Client: The target is an RNA recognition motif (RRM) from Burkholderiaceae.

Target sequence: MHLTVWNVPESCSEQDVREFFERELGHYAKGVTVYDAGTSNAHADLELDSDVPYVADAVARELQGRRLAGVALRVSAAPFDEEESPRG

Starting minibinder: SKREAKKFVRKLVKKLRKAAEKGEKEEMKEIMMEADRGSGALFKETFKSEEEFDEFEKEMMEELKDDEIDPKLLMPAFLVLFLAWKRAQ

Co-folded model of the target and the binder:
Amino acid sequence: MHLTVWNVPESCSEQDVREFFERELGHYAKGVTVYDAGTSNAHADLELDSDVPYVADAVARELQGRRLAGVALRVSAAPFDEEESPRG
Amino acid sequence: SKREAKKFVRKLVKKLRKAAEKGEKEEMKEIMMEADRGSGALFKETFKSEEEFDEFEKEMMEELKDDEIDPKLLMPAFLVLFLAWKRAQ
Repeated sequence: MHLTVWNVPESCSEQDVREFFERELGHYAKGVTVYDAGTSNAHADLELDSDVPYVADAVARELQGRRLAGVALRVSAAPFDEEESPRG
Repeated sequence: SKREAKKFVRKLVKKLRKAAEKGEKEEMKEIMMEADRGSGALFKETFKSEEEFDEFEKEMMEELKDDEIDPKLLMPAFLVLFLAWKRAQ
């Protein structure tokens, strides 16, 4: 089960993002992967080892709008193949 | 109290197990929503730090091993309870 985190500040390193998730989720943040860190396209994928319904929604609601380096993050509980096109 | 928190967790996990065995995903959602809404005050008064919550979680995981509860149900249950506890802070 995956969440995608958007609007990651380009000033944040992969470690900054990981530390943020450790603060918010404790040891459950183990599955964070950061993409394109240091660019305007930076985003993160959070893997939750869970098949239980509601869990991704609950995590997404708790993280939605949380600030990292002063910027409000956007979080979606997306399926594993939903963001196939960057044609924006 | 810690005793009440344990009772809450055992009840939550047993409900989840029964719903999961039947494939009742909507019932599982309702169970998790009730836990999210109903645990905050009890857990706030019971745990004063993330370390205390983590110790409680480890203790419950060990206690529930003998009850044949699927670990894949336990982790997400504790995650939701953790988030509810943090929100209540």

Consultant: Every structure and binding verdict here comes from prediction, not measurement.

Client: The first design carries E57->Y and F82->S. Binder E57 hydrogen-bonds to target H27 and Y28, and F82 rests on target L25 and G26. Is it predicted to bind more tightly than the start?

Consultant: No, less tightly, so the start remains the parent. Y57 only grazes target H27 and Y28, and S82 hardly reaches Y28. Losing both hydrogen bonds and a large nonpolar side chain probably explains it.

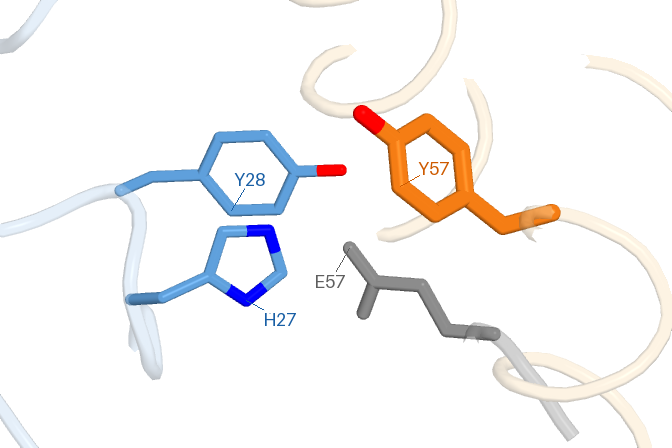
E57->Y beside target H27 and Y28, with the old side chain gray, the new one orange and target residues blue. Only one of the repeated predictions is pictured each time, with dashes for its possible hydrogen bonds; the text follows the consensus of the predictions, so the two can differ.

Client: Binder D54 skims target H27, P76 sits against target S50, V52 and V55, and F82 covers target L25 and G26. Do D54->F, P76->G and F82->L disrupt the modelled association?

Consultant: No, predicted association is promoted, and this becomes the parent. F54 lies against target H27, L82 meets Y28, and binder G76 and K72 form backbone hydrogen bonds to target S50. Binder L79 and V80 gain contact with target V55 and Y54, respectively. Glycine may let helix 4 settle closer, but no substitution can be credited alone.

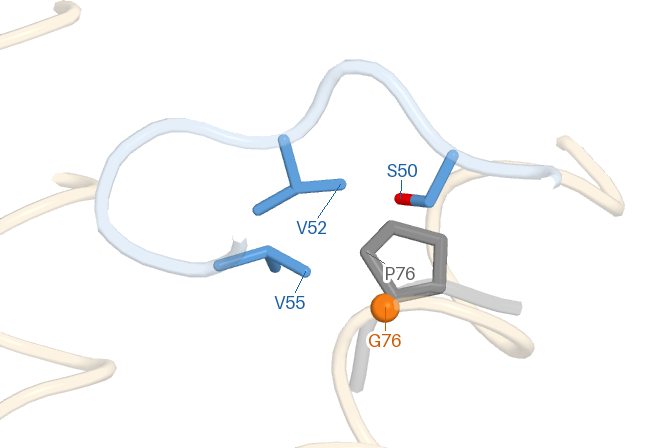
P76->G with target S50, V52 and V55.

Client: Binder D36 bonds to target Y54 and R61, while L79 nestles among target Y28, L48, V55 and V59. Is the design with D36->L and L79->E a stronger predicted binder?

Consultant: No, it's predicted to be far weaker, and the parent stays. No reliable complex emerges. Plausibly, glutamate is costly to bury among nonpolar residues, and leucine cannot replace the aspartate's hydrogen bond and salt bridge.

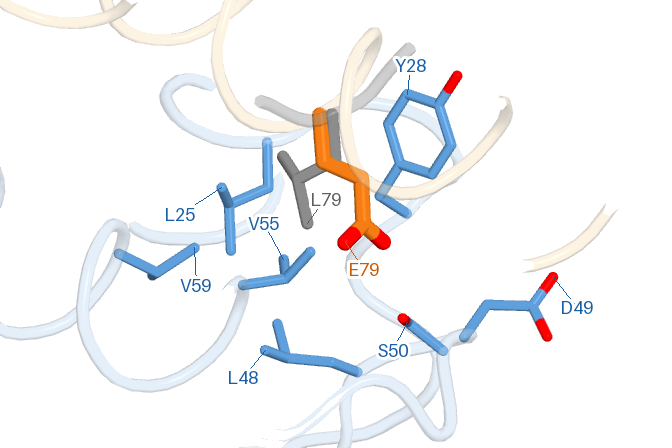
L79->E with target Y28, L48, V55 and V59.

Client: Binder K25 leans on target P53, and E50 brushes target R23. Choose one label for K25->R with E50->G: beneficial, detrimental or neutral.

Consultant: Neutral in the prediction, so neither is kept. R25 still meets P53 and adds a hydrogen bond to the backbone of target D51, while G50 makes no lasting contact. Binder K29 loses target Y54, perhaps offsetting the new bond.

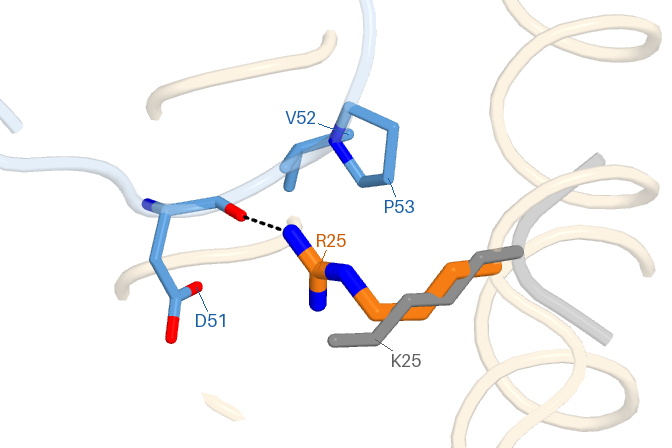
K25->R near target D51, V52 and P53.

Client: Binder G76 has its backbone bond to target S50, and R87 forms a salt bridge with target E62. With G76->A and R87->Y, is modelled binding tighter than the parent's?

Consultant: No, it's predicted to be far looser, and both are dropped. The binder's placement is too uncertain to read contacts. Tyrosine lacks the charge for the salt bridge. Alanine might disturb the approach to S50, though the starting design docks even with proline there.

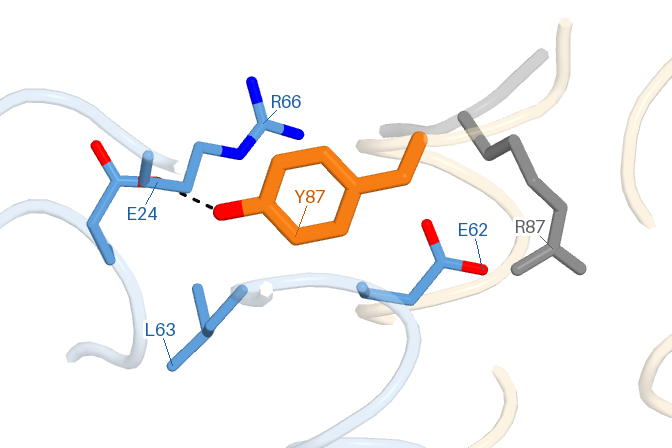
R87->Y with target E24, E62, L63 and R66.

Client: Binder L73 just reaches target V52, and L79 occupies the target's Y28, L48, V55 and V59 patch. Do L73->Q and L79->G disrupt the predicted association?

Consultant: Yes, modelled association is severely disrupted, so the parent stands. Q73 rests on target V52 and binder L82 gains target L25, but G79 retains only a glancing contact with Y28. Those gains apparently cannot make up for leaving the hydrophobic patch unfilled.

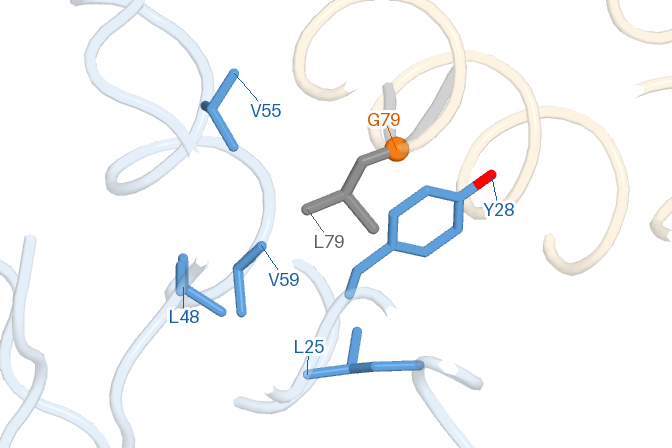
L79->G amid target L25, Y28, L48, V55 and V59.

Client: Binder F54 touches target H27, G76 bonds to target S50, and L79 fills that patch. Do F54->D, G76->K and L79->A make a stronger predicted binder?

Consultant: No, a much weaker one by prediction, and it is set aside without a trustworthy bound structure. Aspartate gives up the aromatic surface, lysine may crowd the approach to S50, and alanine is probably too short for the patch. Their shares cannot be separated.

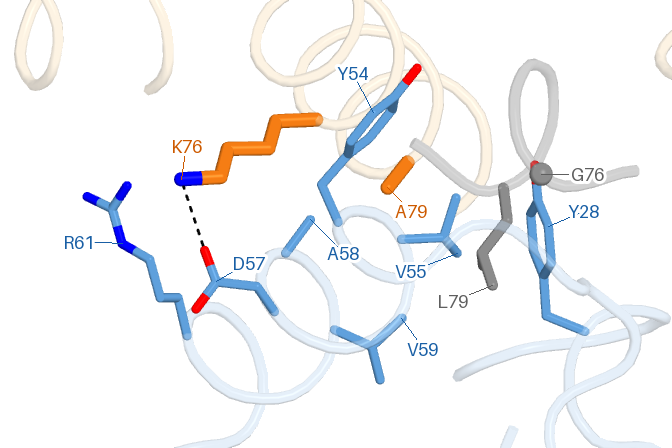
L79->A and G76->K with target residues including Y28, Y54, V55 and V59.

Client: Alongside L79 in its patch, binder L83 contacts target A58, V59 and E62. Is L79->G with L83->T beneficial, detrimental or neutral?

Consultant: Strongly detrimental to predicted binding, so the parent is unchanged. There is no dependable placement to inspect. These leucines lie about a turn apart on helix 4, so shrinking both probably strips away a continuous nonpolar ridge.

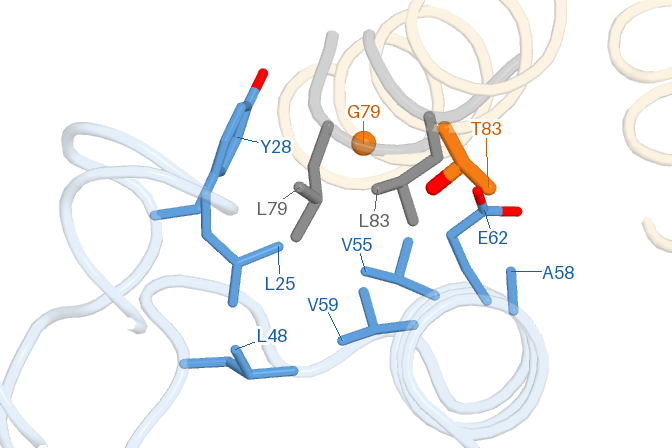
L83->T and L79->G with target Y28, L48, V55, A58, V59 and E62.

Client: Binder K25 meets target P53, E57 bonds to target H27 and Y28, and L79 sits in the patch. Is the design with K25->R, E57->A and L79->Q expected to bind more tightly?

Consultant: No, far less tightly, and it is discarded. Its docking is unresolved. K25->R appears in an earlier neutral design, so suspicion falls on the others: alanine cannot make E57's hydrogen bonds, and glutamine, though uncharged, brings a polar amide into nonpolar surroundings.

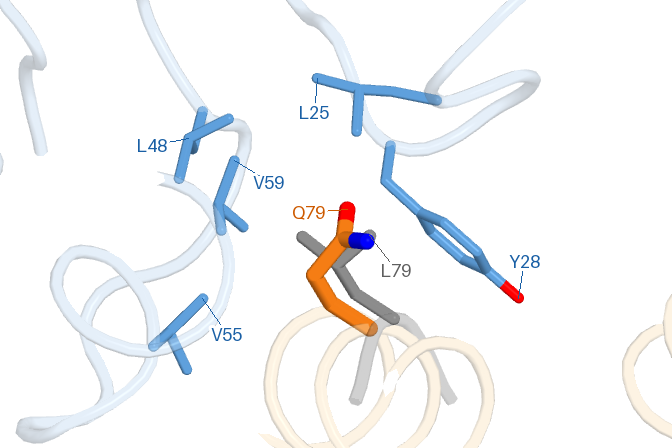
L79->Q among target L25, Y28, L48, V55 and V59.

Client: Next to the patch-filling L79, binder V80 touches target Y54 and V55. Do L79->E and V80->L disrupt the computed association?

Consultant: Yes, predicted association is badly disrupted, and neither is retained. Again no credible complex forms. Burying a charge at position 79 is the likeliest cause, although the larger residue at 80 could contribute.

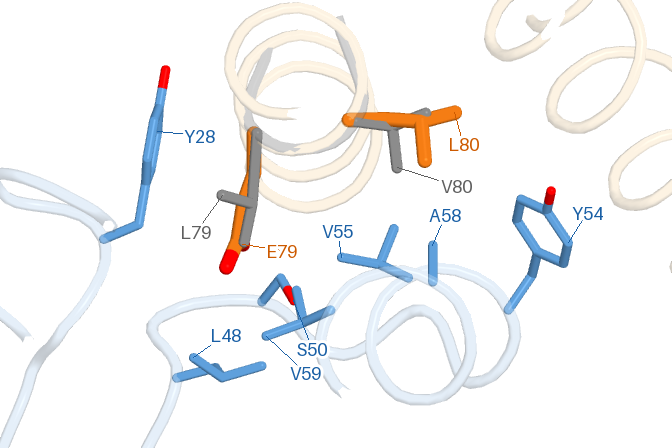
L79->E and V80->L with target Y28, L48, Y54, V55 and V59.

Client: Binder A19, in helix 1, has no stable target contact, while M75 lies against target H27 and Y28. Is the design with A19->K and M75->G a stronger predicted binder?

Consultant: No, it's predicted to bind about as well, and the parent stays. K19 remains off the interface, and G75 only brushes target Y28. The methionine's packing seems dispensable, so a contact need not be an anchor.

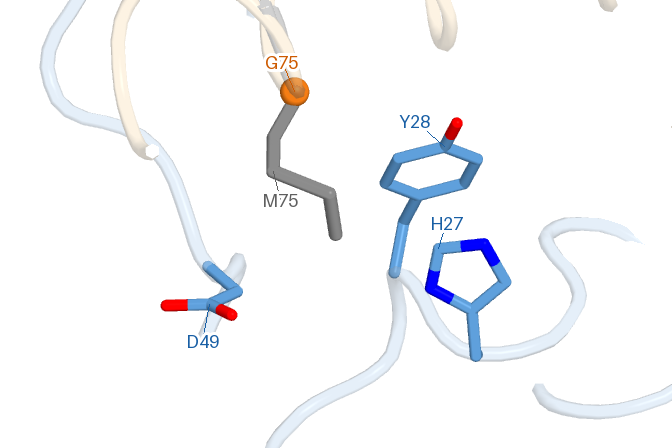
M75->G near target H27, Y28 and D49.

Client: Binder D36 hydrogen-bonds to target Y54 and pairs with R61, while binder R87 pairs with target E62. Which label fits D36->A with R87->E: beneficial, detrimental or neutral?

Consultant: Highly detrimental in the prediction, so both are rejected. The binder shifts: A36 barely reaches target E62, and E87 bridges to target R66. Helix 2 loses contacts with target V52 and P53 while gaining others at Y54, A58 and R61. The original charge pairs may help hold the binder in register.

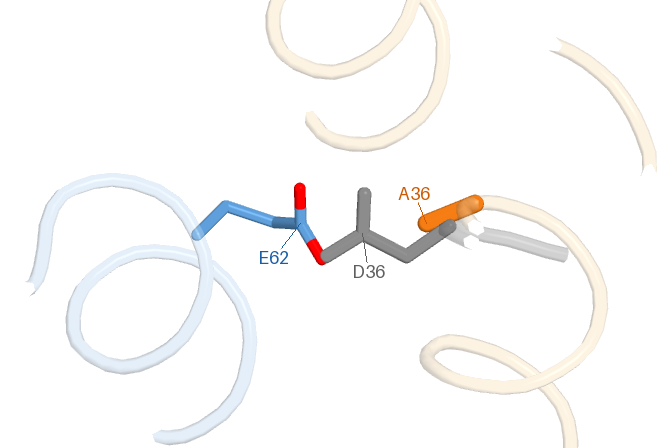
D36->A near target E62, with the old binder laid onto the new pose.

Client: Binder L74 has no persistent target contact, and L82 rests on target Y28. With L74->M and L82->F, is modelled binding tighter than the parent's?

Consultant: Yes, it's predicted to be tighter, and this is the new parent. M74 stays out of contact, while the restored F82 spans target L25 and Y28. The broader ring is a plausible reason, though its effect is not isolated.

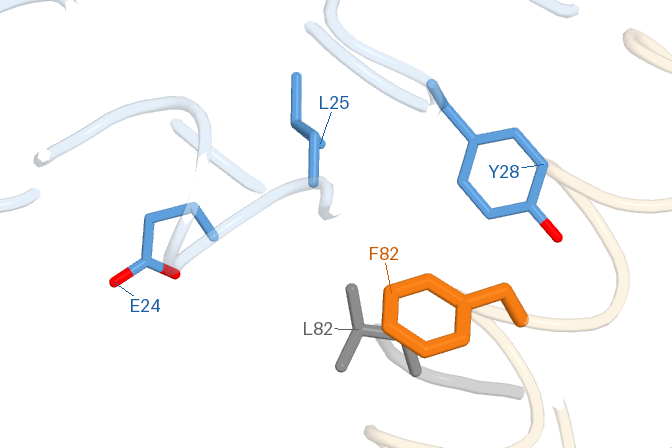
L82->F with target E24, L25 and Y28.

Client: Neither binder E4, in helix 1, nor M61, in helix 3, consistently touches the target. Do E4->M and M61->K disrupt the predicted association?

Consultant: No, modelled association is promoted, and this design becomes the parent. Neither new residue makes a lasting target contact, so the contacts do not explain the gain.

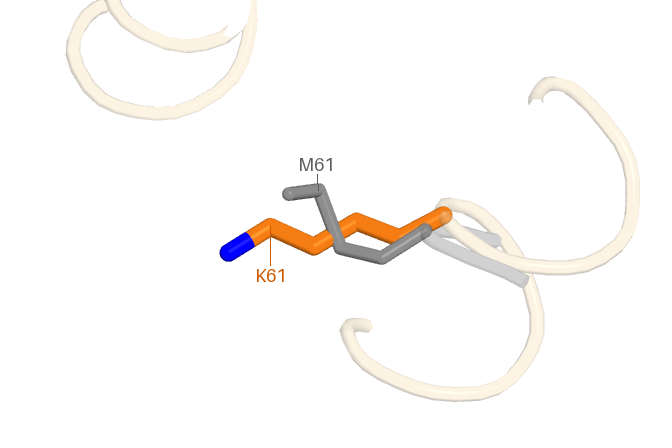
M61->K, with no target residue close enough to be drawn.

Client: Binder F54 now lies against target H27 and Y28, and binder F78 also meets Y28. Do F54->L and F78->E give a stronger predicted binder?

Consultant: No, it's predicted to be weaker, so the parent holds. L54 only skims H27, although E78 still contacts Y28. Binder E57 loses its packing against Y28, and M75 loses H27. Aromatic rings probably enclose these target residues better than leucine and glutamate do.

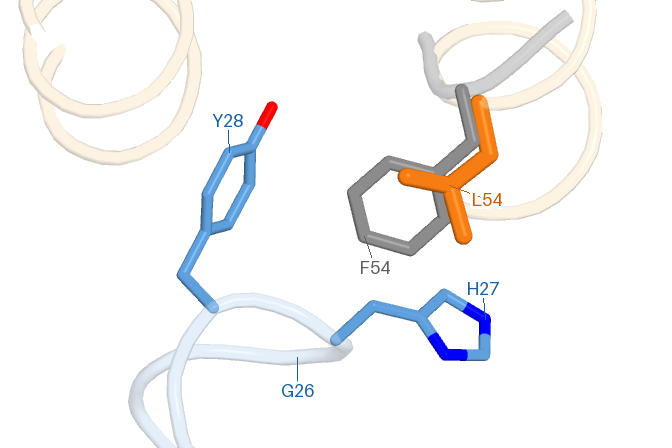
F54->L beside target G26, H27 and Y28.

Client: Binder E50 grazes target R23, and L83 sits against target V59 and E62. Choose a label for E50->A with L83->E: beneficial, detrimental or neutral.

Consultant: Detrimental to predicted binding, and neither is kept. A50 has no steady partner. E83 loses V59 and puts its negative charge beside target E62. Repulsion and lost nonpolar contact are the likely causes, since another design loses E50 with little effect.

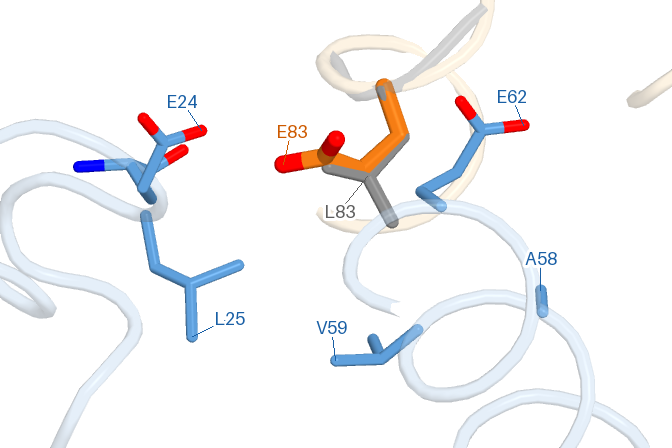
L83->E with target A58, V59 and E62.

Client: Which design is best overall?

Consultant: The one carrying E4->M, D54->F, M61->K, L74->M and P76->G, with position 82 back to phenylalanine. It is predicted to bind far better than the start, with a confidently modelled interface.

Its sequence: SKRMAKKFVRKLVKKLRKAAEKGEKEEMKEIMMEADRGSGALFKETFKSEEEFFEFEKEMKEELKDDEIDPKLMMGAFLVLFLAWKRAQ

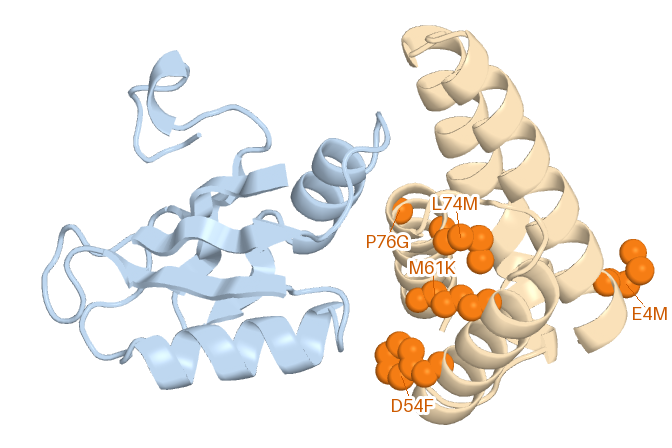
The whole final complex, with the target pale blue, the binder pale orange and side chains that differ from the start as orange spheres.

Client: What does this target want from a binder?

Consultant: The predictions favor a nonpolar face on helix 4, centered on L79 against target Y28, L48, V55 and V59 and flanked by binder V80, F82 and L83. Every design replacing L79 fares far worse, although each also carries another substitution. They also favor glycine at binder position 76, with a backbone bond to target S50, and aromatic F54 and F78 plus hydrogen-bonding E57 around target H27 and Y28.

On helix 2, binder M32 and M33 cover target Y54, while acidic D36 bonds to target Y54 and R61. At the end of helix 4, basic R87 pairs with target E62. The predictions argue against small, polar or charged residues at binder position 79, alanine or lysine at 76, serine at 82, an acid at 83, and giving up the charge pairs at 36 and 87.